# Reading a nanobody interface on haloacid dehalogenase, one substitution at a time

The surface that this nanobody covers on haloacid dehalogenase from Fructobacillus is built from helices and loops. It mixes acidic aspartates with threonines, methionines and aromatic rings, offering a binder both polar and nonpolar partners.

Target sequence: MSGKEYLIFDLDGTLVDSMPFWENLATELLHRHGIDQLPADLHDRIQTMTLTDSAVFIQELFALPVTAESLAQEMRALMDQHYRNDIPLKVGVYAYLQNAYQSGRKIVLATASSSVLAKDCLRRLKLLPFFDFVFFCEDVGQDKTQPTIYQAAARYFGQQPNKISVYEDALYAASTAKRAGFHLIGVYDHQSKKEWTDLQNLADETIDFATVVKGENK

Starting nanobody (VHH): EVQLLESGGGEVQPGGSLRLSCAASGFTLSNYYMSWYRQAPGKQREWVSEIRISGDTKYAESVKGRFTISRDNAKNTLYLQMSSLRAEDTAVYYCAKLIVYLGELHVSHWGQGTLVTVKP

In silico complex, binder last:
């Protein structure tokens, strides 16, 4: 069992397999607008764009008869539906959280996702009872480029950062947590494998939940 | 491997000018949003300026009209031209490579920083 006695988990790419849905979002949008013949390089071009910039790009490229703002709103609504209905757990997450909970570890979530959608997702996936509290970037007023959400969790625990393990799959957020003095556990995510070597070099430990769960029964 | 190497910092009198450079390696700079941040002693790191993939630029209110972000794609280098410098501009300045994650911008890599000191 990796980690300290106090645990902070990220949601997206750490506990839930949301990245494929984000990667498919533009394709899904275009299919709904009757466009099934997509340029081979579309995904590569838009994966480095914000949701808003990608909506502008798509609107112009395909001459869609709606505003870029309307397309951006539609993409947000599609992702909202996926969090509520479709996005699955990553392999091994339930057993890992269950083992951590049963061992007496204190567990919170720190997420950039909206509070309503994150809670609906966790409830659907039966994860909500494992968490003492769920922290949202929207409530602390900063994204994970700043350590604010992790420091809020540390204050909740009444512990110094070096007594707390942060589970993150995203290099940028992991970097923030590490710089703020937290024990960092880098989580493998297939959709982020290009950054995996950098995350391994940064983290205090690494984990692939699917592999750990298979090994724990021996 | 991604590397960001800042240079051009130093001491300057109020009203003076400096040009900061950030030599990038391990990626093509023009394919990413790039930013400058700064951190004054005892303060949190704060956003200064951004250049978008399109070439469009954005600035913090505190630096508008005084700072100019630019890039040289052939040299894979980001610049920050600073003019009309003030004491409150004293900080370590960081080059930042941005990524999009869940539809929004975040810093994926930081340079080590270059110190700018504006004398009182």
């Amino acid at each position: 069992m990796s980690g300290k006695e106090y645990l902070i988990f990220d949601l997206d790419g750490t506990l839930v397999d949301s990245m494929p849905f984000w990667e498919n979002l533009a394709t899904e949008l275009l299919h709904r607008h009757g466009i099934d013949q997509l340029p081979a390089d579309l995904h590569d071009r838009i994966q480095t764009m914000t949701l808003t910039d990608s909506a502008v790009f798509i609107q112009e490229l395909f001459a869609l008869p709606v505003t870029a703002e309307s397309l951006a709103q539609e993409m947000r609504a599609l992702m909202d539906q996926h969090y509520r209905n479709d996005i699955p757990l990553k392999v091994g997450v339930y057993a890992y959280l269950q083992n951590a909970y049963q061992s007496g570890r204190k567990i919170v979530l720190a997420t950039a996702s909206s509070s309503v959608l994150a809670k609906d997702c966790l409830r659907r996936l039966k994860l909500l009872p494992f968490f003492d509290f769920v922290f949202f970037c929207e409530d602390v007023g900063q994204d994970k480029t700043q350590p604010t959400i992790y420091q809020a969790a540390a204050r909740y625990f009444g512990q110094q950062p070096n007594k707390i393990s942060v589970y993150e799959d995203a290099l940028y957020a992991a970097s923030t947590a590490k710089r703020a003095g937290f024990h960092l556990i880098g989580v493998y995510d297939h959709q982020s494998k290009k950054e995996w070597t950098d995350l391994q070099n940064l983290a205090d430990e690494t984990i692939d939940f699917a592999t750990v769960v298979k090994g724990e029964n021996k | 491997e991604v590397q960001l190497l800042e240079s051009g910092g130093g001491e300057v009198q109020p009203g003076g000018s400096l040009r900061l450079s950030c030599a990038a390696s391990g990626f093509t700079l023009s394919n990413y949003y790039m930013s400058w941040y700064r951190q004054a002693p005892g303060k949190q790191r704060e956003w200064v300026s951004e250049i978008r993939i399109s070439g469009d630029t954005k600035y913090a209110e505190s630096v508008k009209g005084r700072f100019t972000i630019s890039r040289d794609n052939a040299k894979n280098t980001l610049y920050l031209q600073m003019s009309s410098l003030r004491a409150e501009d004293t900080a370590v300045y960081y080059c930042a490579k941005l990524i999009v994650y869940l539809g929004e911008l975040h810093v994926s890599h930081w340079g080590q920083g270059t110190l700018v000191t504006v004398k009182p």

Residues are numbered sequentially along each chain, not by an antibody scheme. All structures and outcomes described here are computed predictions, and none comes from a laboratory measurement.

All three binding loops of the starting design reach the target. Binder Y33 in CDR1, with R52 and I53 in CDR2, meets the target stretch from T48 to D53. CDR3 touches that stretch too, and extends to target residues including D12, M19, W22, D169 and Y172. Each mutant is made from the best design so far, called the reference, and compared with it.

## L102M

Q: What happens when methionine replaces the leucine at binder position 102, in CDR3?

A: The mutant ranks better and becomes the reference. Methionine lies against the same target residues as leucine: D12, M19 and W22. The partners alone therefore do not explain the gain, though a flexible, unbranched chain may fit among them more comfortably.

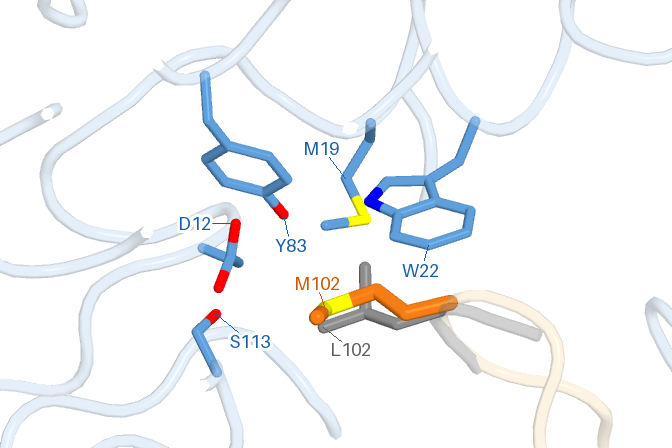
L102M, with the old side chain in gray, the new one in orange, and target D12, M19, W22, Y83 and S113 in blue. The close-ups each come from a single predicted structure, whose polar contacts are dashed; the description keeps to bonds found in a majority of the models.

## V100N

Q: How does polar asparagine fare in place of the binder's V100, also in CDR3?

A: The predicted effect is strongly negative, so valine stays. Valine rests against target T48, M49 and T50. Asparagine loses T50 but hydrogen bonds to the backbone of target Q47 and M49, while the backbone of binder N31 gains a bond to target T48. Polar groups must shed water to enter an interface, and these new bonds may not repay that cost and the lost packing.

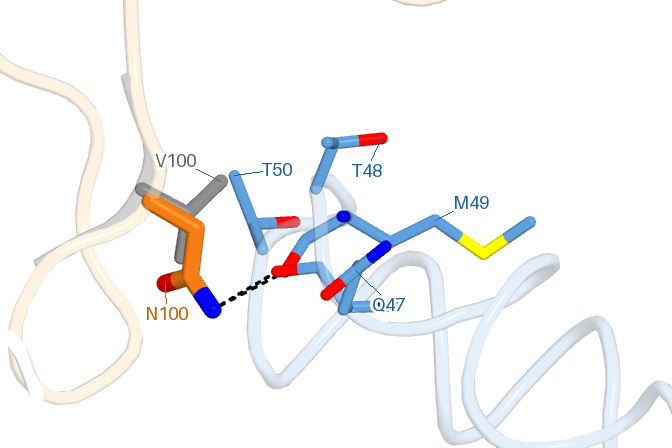
V100N beside target Q47, T48, M49 and T50.

## M102Y

Q: What does an aromatic tyrosine do at binder position 102?

A: It ranks far worse, and methionine is kept. Where methionine nestles against target D12, M19 and W22, the tyrosine mutant cannot be placed reliably. A rigid ring may be too bulky here, but there are no dependable contacts to confirm that.

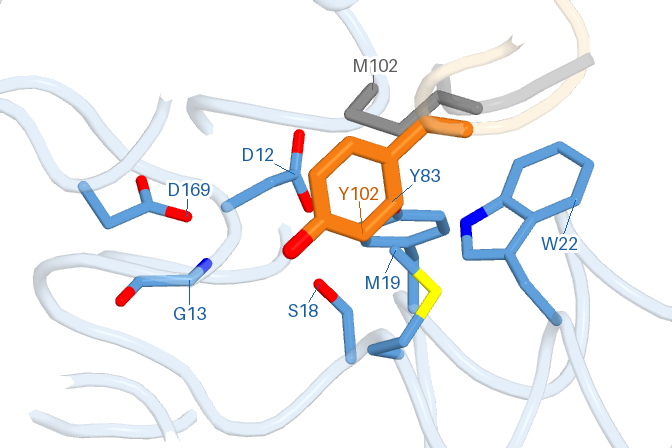
M102Y with nearby target residues, including D12, M19, W22 and D169.

## M102V

Q: And if binder M102 becomes the smaller valine?

A: This substitution is expected to reduce affinity sharply and is dropped. The modelled arrangement is too uncertain to show what becomes of the contacts with target D12, M19 and W22. Valine is short and branches next to the backbone, so it plausibly lacks the reach of leucine or methionine.

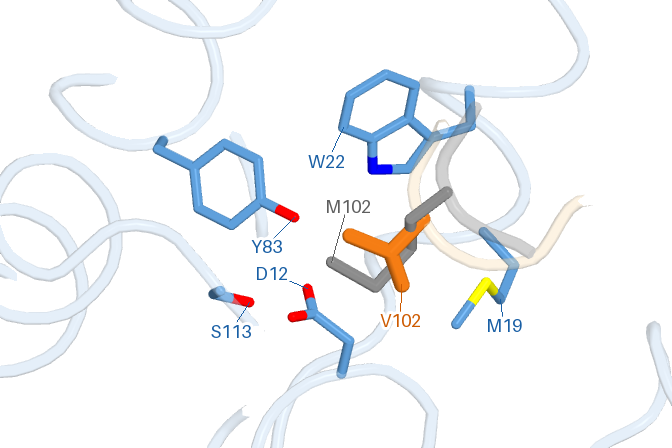
M102V among target D12, M19, W22, Y83 and S113.

## R52E

Q: What follows from reversing a charge in CDR2, turning binder R52 into glutamate?

A: The ranking is about the same, and the reference keeps arginine. A salt bridge with target D53 gives way to two negative charges close together, which would normally be unfavorable. The contacts do not explain the neutral result, although it suggests that arginine's bridge contributes little overall.

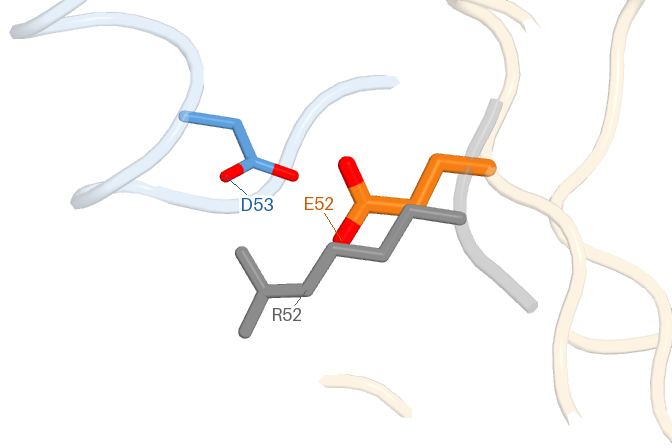
R52E next to target D53.

## V100I

Q: Isoleucine is valine with one more carbon. How does it do at binder position 100?

A: It ranks worse, leaving valine in place. Both side chains touch target T48, M49 and T50, so the extra carbon finds no new partner. Taken with the asparagine result, this suggests a close fit that suits a small nonpolar residue.

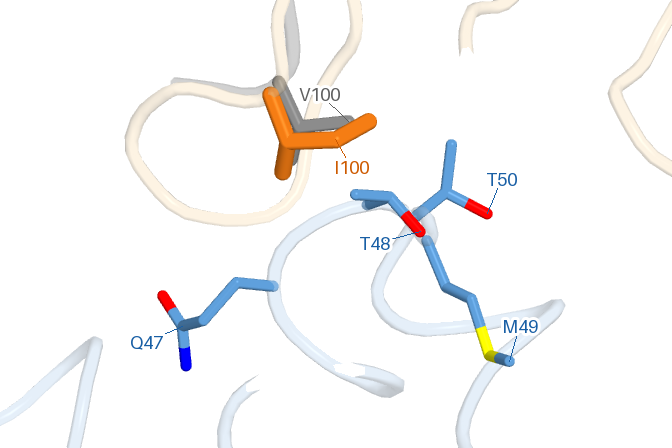
V100I alongside target Q47, T48, M49 and T50.

## L105Y

Q: What is the effect of exchanging the binder's L105, in CDR3, for tyrosine?

A: The predicted effect is negative, and leucine is retained. Tyrosine preserves leucine's contact with target T50 and adds a hydrogen bond to the backbone of target T48. However, binder I53 loses its packing against that same threonine. The larger ring may gain its bond by disturbing a neighboring loop.

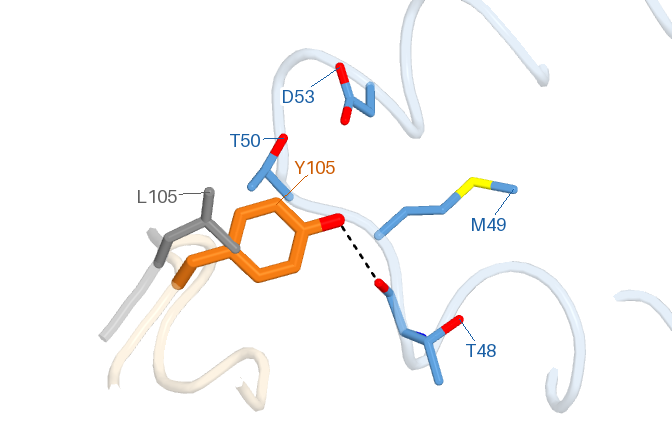
L105Y near target T48, M49, T50 and D53.

## M102P

Q: How does the binder's CDR3 respond to proline at position 102?

A: The mutant ranks far worse and is set aside. No trustworthy placement emerges to compare with methionine's fit against target D12, M19 and W22. Proline restricts the backbone and has little reach, either of which could be responsible.

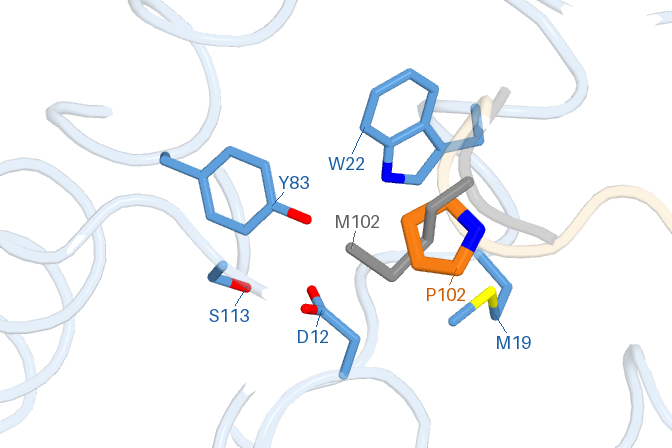
M102P with target D12, M19, W22, Y83 and S113.

## K58R

Q: What comes of swapping one positive residue for another, lysine for arginine, at binder position 58 in CDR2?

A: Predicted affinity is essentially unchanged, so K58 remains. Neither side chain makes a lasting contact with the target, which probably explains why a substitution that preserves charge matters so little.

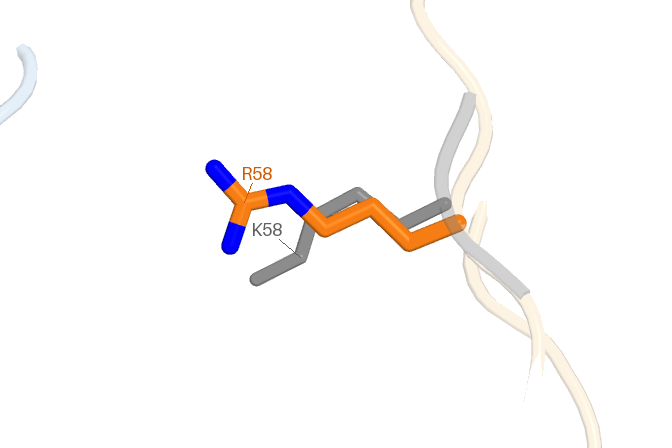
K58R, with no target residue close enough to be drawn.

## R52K

Q: What about the opposite exchange, arginine to lysine, at binder position 52?

A: This is expected to enhance affinity, and K52 joins M102 in the reference. Lysine keeps the salt bridge with target D53 and also packs against that residue. Nearby, binder Y33 gains packing with target T50 and D53. Since glutamate ranks about level with arginine, the benefit probably comes from a closer local fit more than from charge alone.

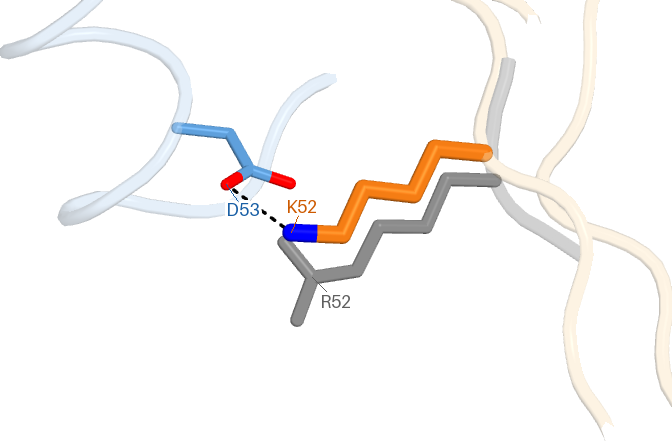
R52K beside target D53.

## K52L

Q: How does uncharged leucine compare with lysine at binder position 52?

A: Leucine ranks worse, so lysine carries forward. The salt bridge and packing with target D53 dwindle to a glancing contact. A branched hydrocarbon apparently cannot reproduce the way lysine lies along the aspartate while pairing with its charge.

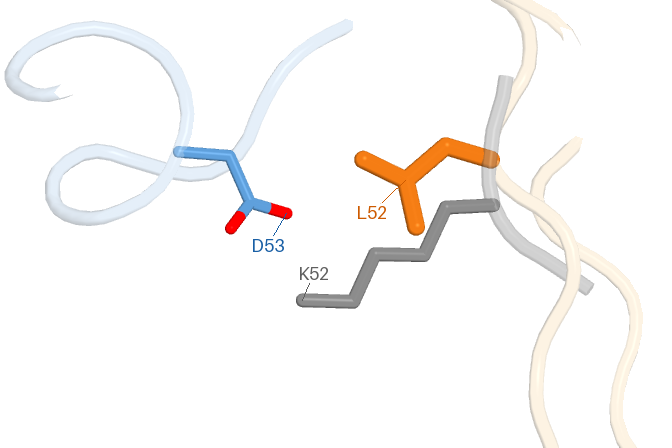
K52L near target D53.

## Y33F

Q: What happens when binder Y33, in CDR1, loses its hydroxyl and becomes phenylalanine?

A: A large loss of affinity is predicted, and tyrosine stays. Tyrosine packs with target M49, T50 and D53, and hydrogen bonds to D53 and the T50 backbone. Phenylalanine only grazes target T48 and D53. Packing also disappears between binder K52 and target D53, and between binder V100 and target T50.

New contacts appear elsewhere: binder H109 meets target L171, and binder R45 bonds through its backbone to target Q146 while approaching the like charge of target R179. This pattern suggests that the binder shifts without the hydroxyl to anchor it.

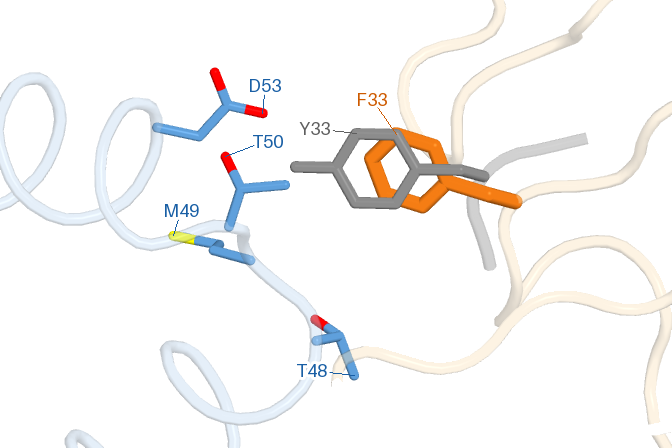
Y33F with target T48, M49, T50 and D53.

## Y101F

Q: What does the same hydroxyl removal do at binder Y101, in CDR3?

A: The predicted effect is neutral, and the reference is unchanged. Hydrogen bonds to target D169 and the backbone of target D12 vanish, while the ring still lies against target M19, A170 and Y172. Binder H106 picks up a hydrogen bond and packing with target D143, as seen in the starting design. That may compensate, or the hydroxyl's bonds may be worth little more than those it could make with water.

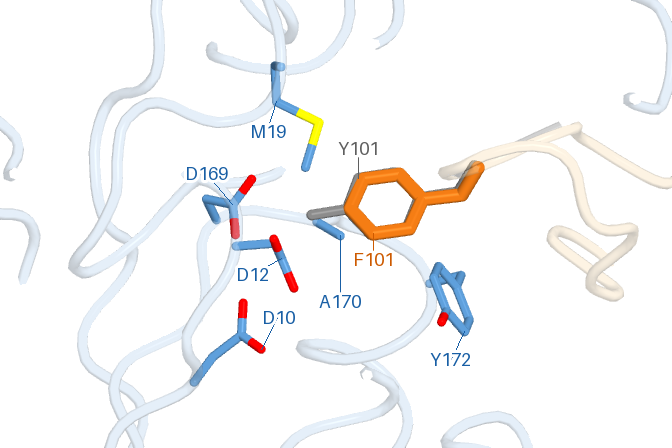
Y101F among target D10, D12, M19, D169, A170 and Y172.

## I99V

Q: How does shortening the binder's I99, in CDR3, to valine affect the design?

A: The mutant ranks level with the reference and is not adopted. Isoleucine leans on target Y172, whereas valine merely brushes target E195. The lost contact seems to be a minor part of the interface.

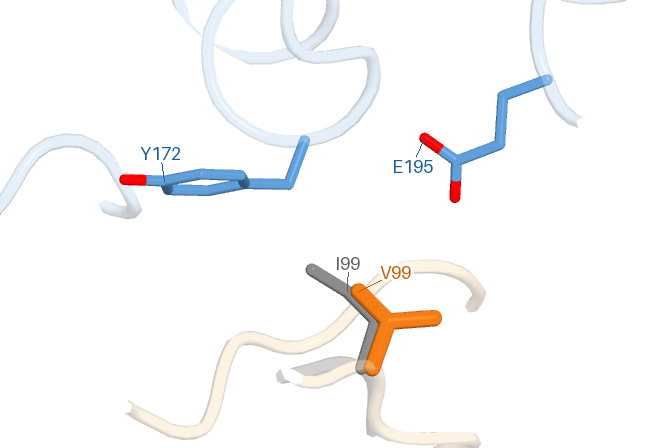
I99V with target Y172 and E195.

## Y101R

Q: What if binder Y101 becomes the long, positively charged arginine?

A: The predicted effect is positive, and R101 enters the reference alongside K52 and M102. Arginine preserves the hydrogen bond to the target's D12 backbone and the packing with target M19 and A170. It gives up target Y172, but forms a salt bridge with target D169 where tyrosine makes a hydrogen bond. A positive group likely suits this acidic patch better than either neutral ring.

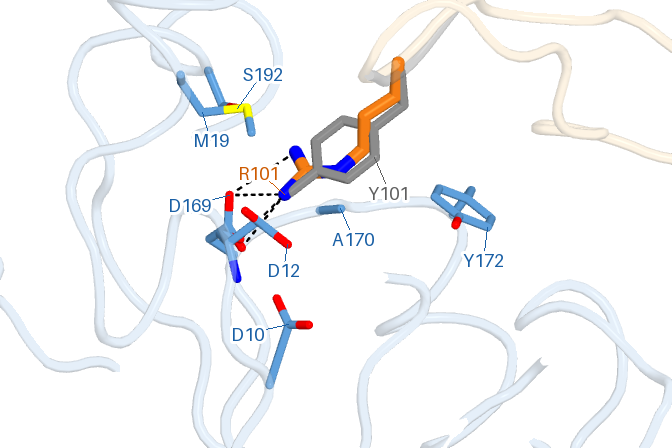
Y101R amid target D10, D12, M19, D169, A170, Y172 and S192.

## M102G

Q: How does glycine, which has no side chain, fare at binder position 102?

A: It ranks far worse, so M102 is retained. Packing against target D12, M19 and W22 shrinks to a faint touch on W22. Glycine probably leaves that space unfilled and may also loosen the loop.

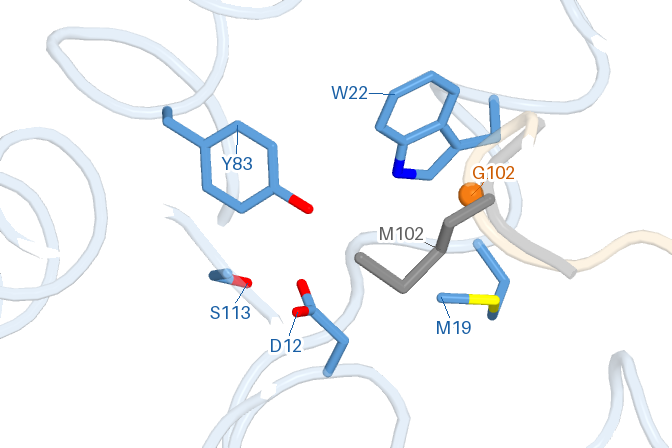
M102G near target D12, M19, W22, Y83 and S113.

## Y33T

Q: Threonine carries a hydroxyl on a much smaller frame. What does it do in place of binder Y33?

A: It is expected to reduce affinity and is not kept. Tyrosine's contacts with target M49, T50 and D53 are gone, with nothing steady in their place. As with phenylalanine, binder K52 and V100 lose their packing against target D53 and T50, respectively. The hydroxyl seems useful only when the ring holds it within reach of its partners.

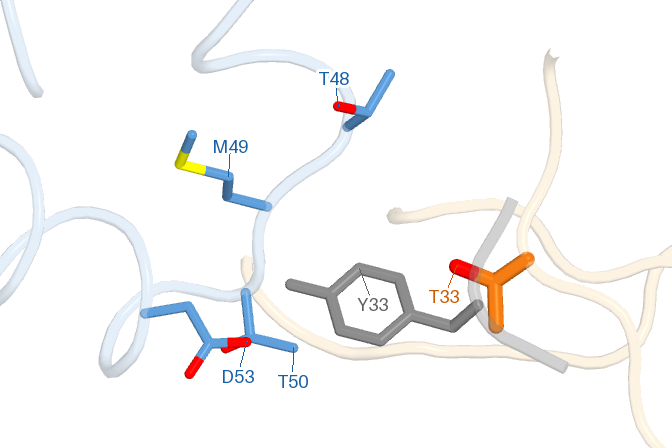
Y33T beside target T48, M49, T50 and D53.

## The design with R52K, Y101R and L102M

The best design overall carries these three substitutions. It ranks far better than the starting nanobody, and its interface is predicted with confidence.

Final sequence: EVQLLESGGGEVQPGGSLRLSCAASGFTLSNYYMSWYRQAPGKQREWVSEIKISGDTKYAESVKGRFTISRDNAKNTLYLQMSSLRAEDTAVYYCAKLIVRMGELHVSHWGQGTLVTVKP

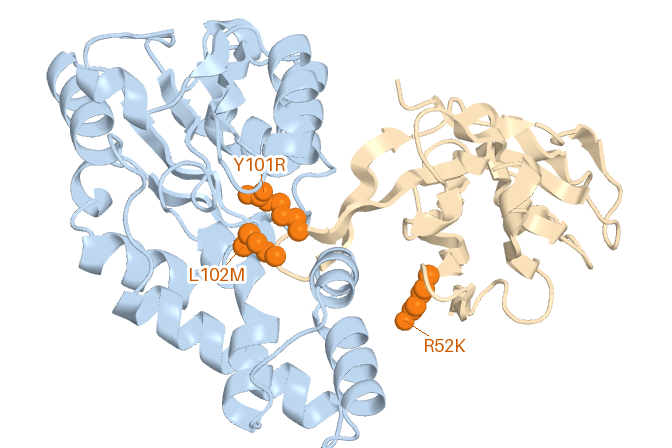
The whole final complex, with the target in pale blue, the binder in pale orange and the side chains that differ from the start as orange spheres.

## What this target wants from a binder

Around target D12, M19, W22 and D169, the predictions favor a pair of long CDR3 side chains. Arginine at binder position 101 pairs with target D169, while methionine at 102 packs against the other three. Leucine at 102 ranks lower, and tyrosine, valine, proline and glycine are all strongly disfavored.

Along target T48 to D53, the predictions favor tyrosine at binder position 33, with both ring and hydroxyl, lysine at 52, compact valine at 100 and leucine at 105. The choices to avoid are phenylalanine or threonine at 33, leucine at 52, asparagine or isoleucine at 100, and tyrosine at 105.

Binder I53, G103 and H106 also meet target T48, L51 and Y172, respectively, but their preferences are untested. Binder positions 58 and 99 tolerate the conservative substitutions tried. Across this surface, the predictions favor side chains that fit closely and preserve their neighbors' contacts over those that add a hydrogen bond at the expense of packing.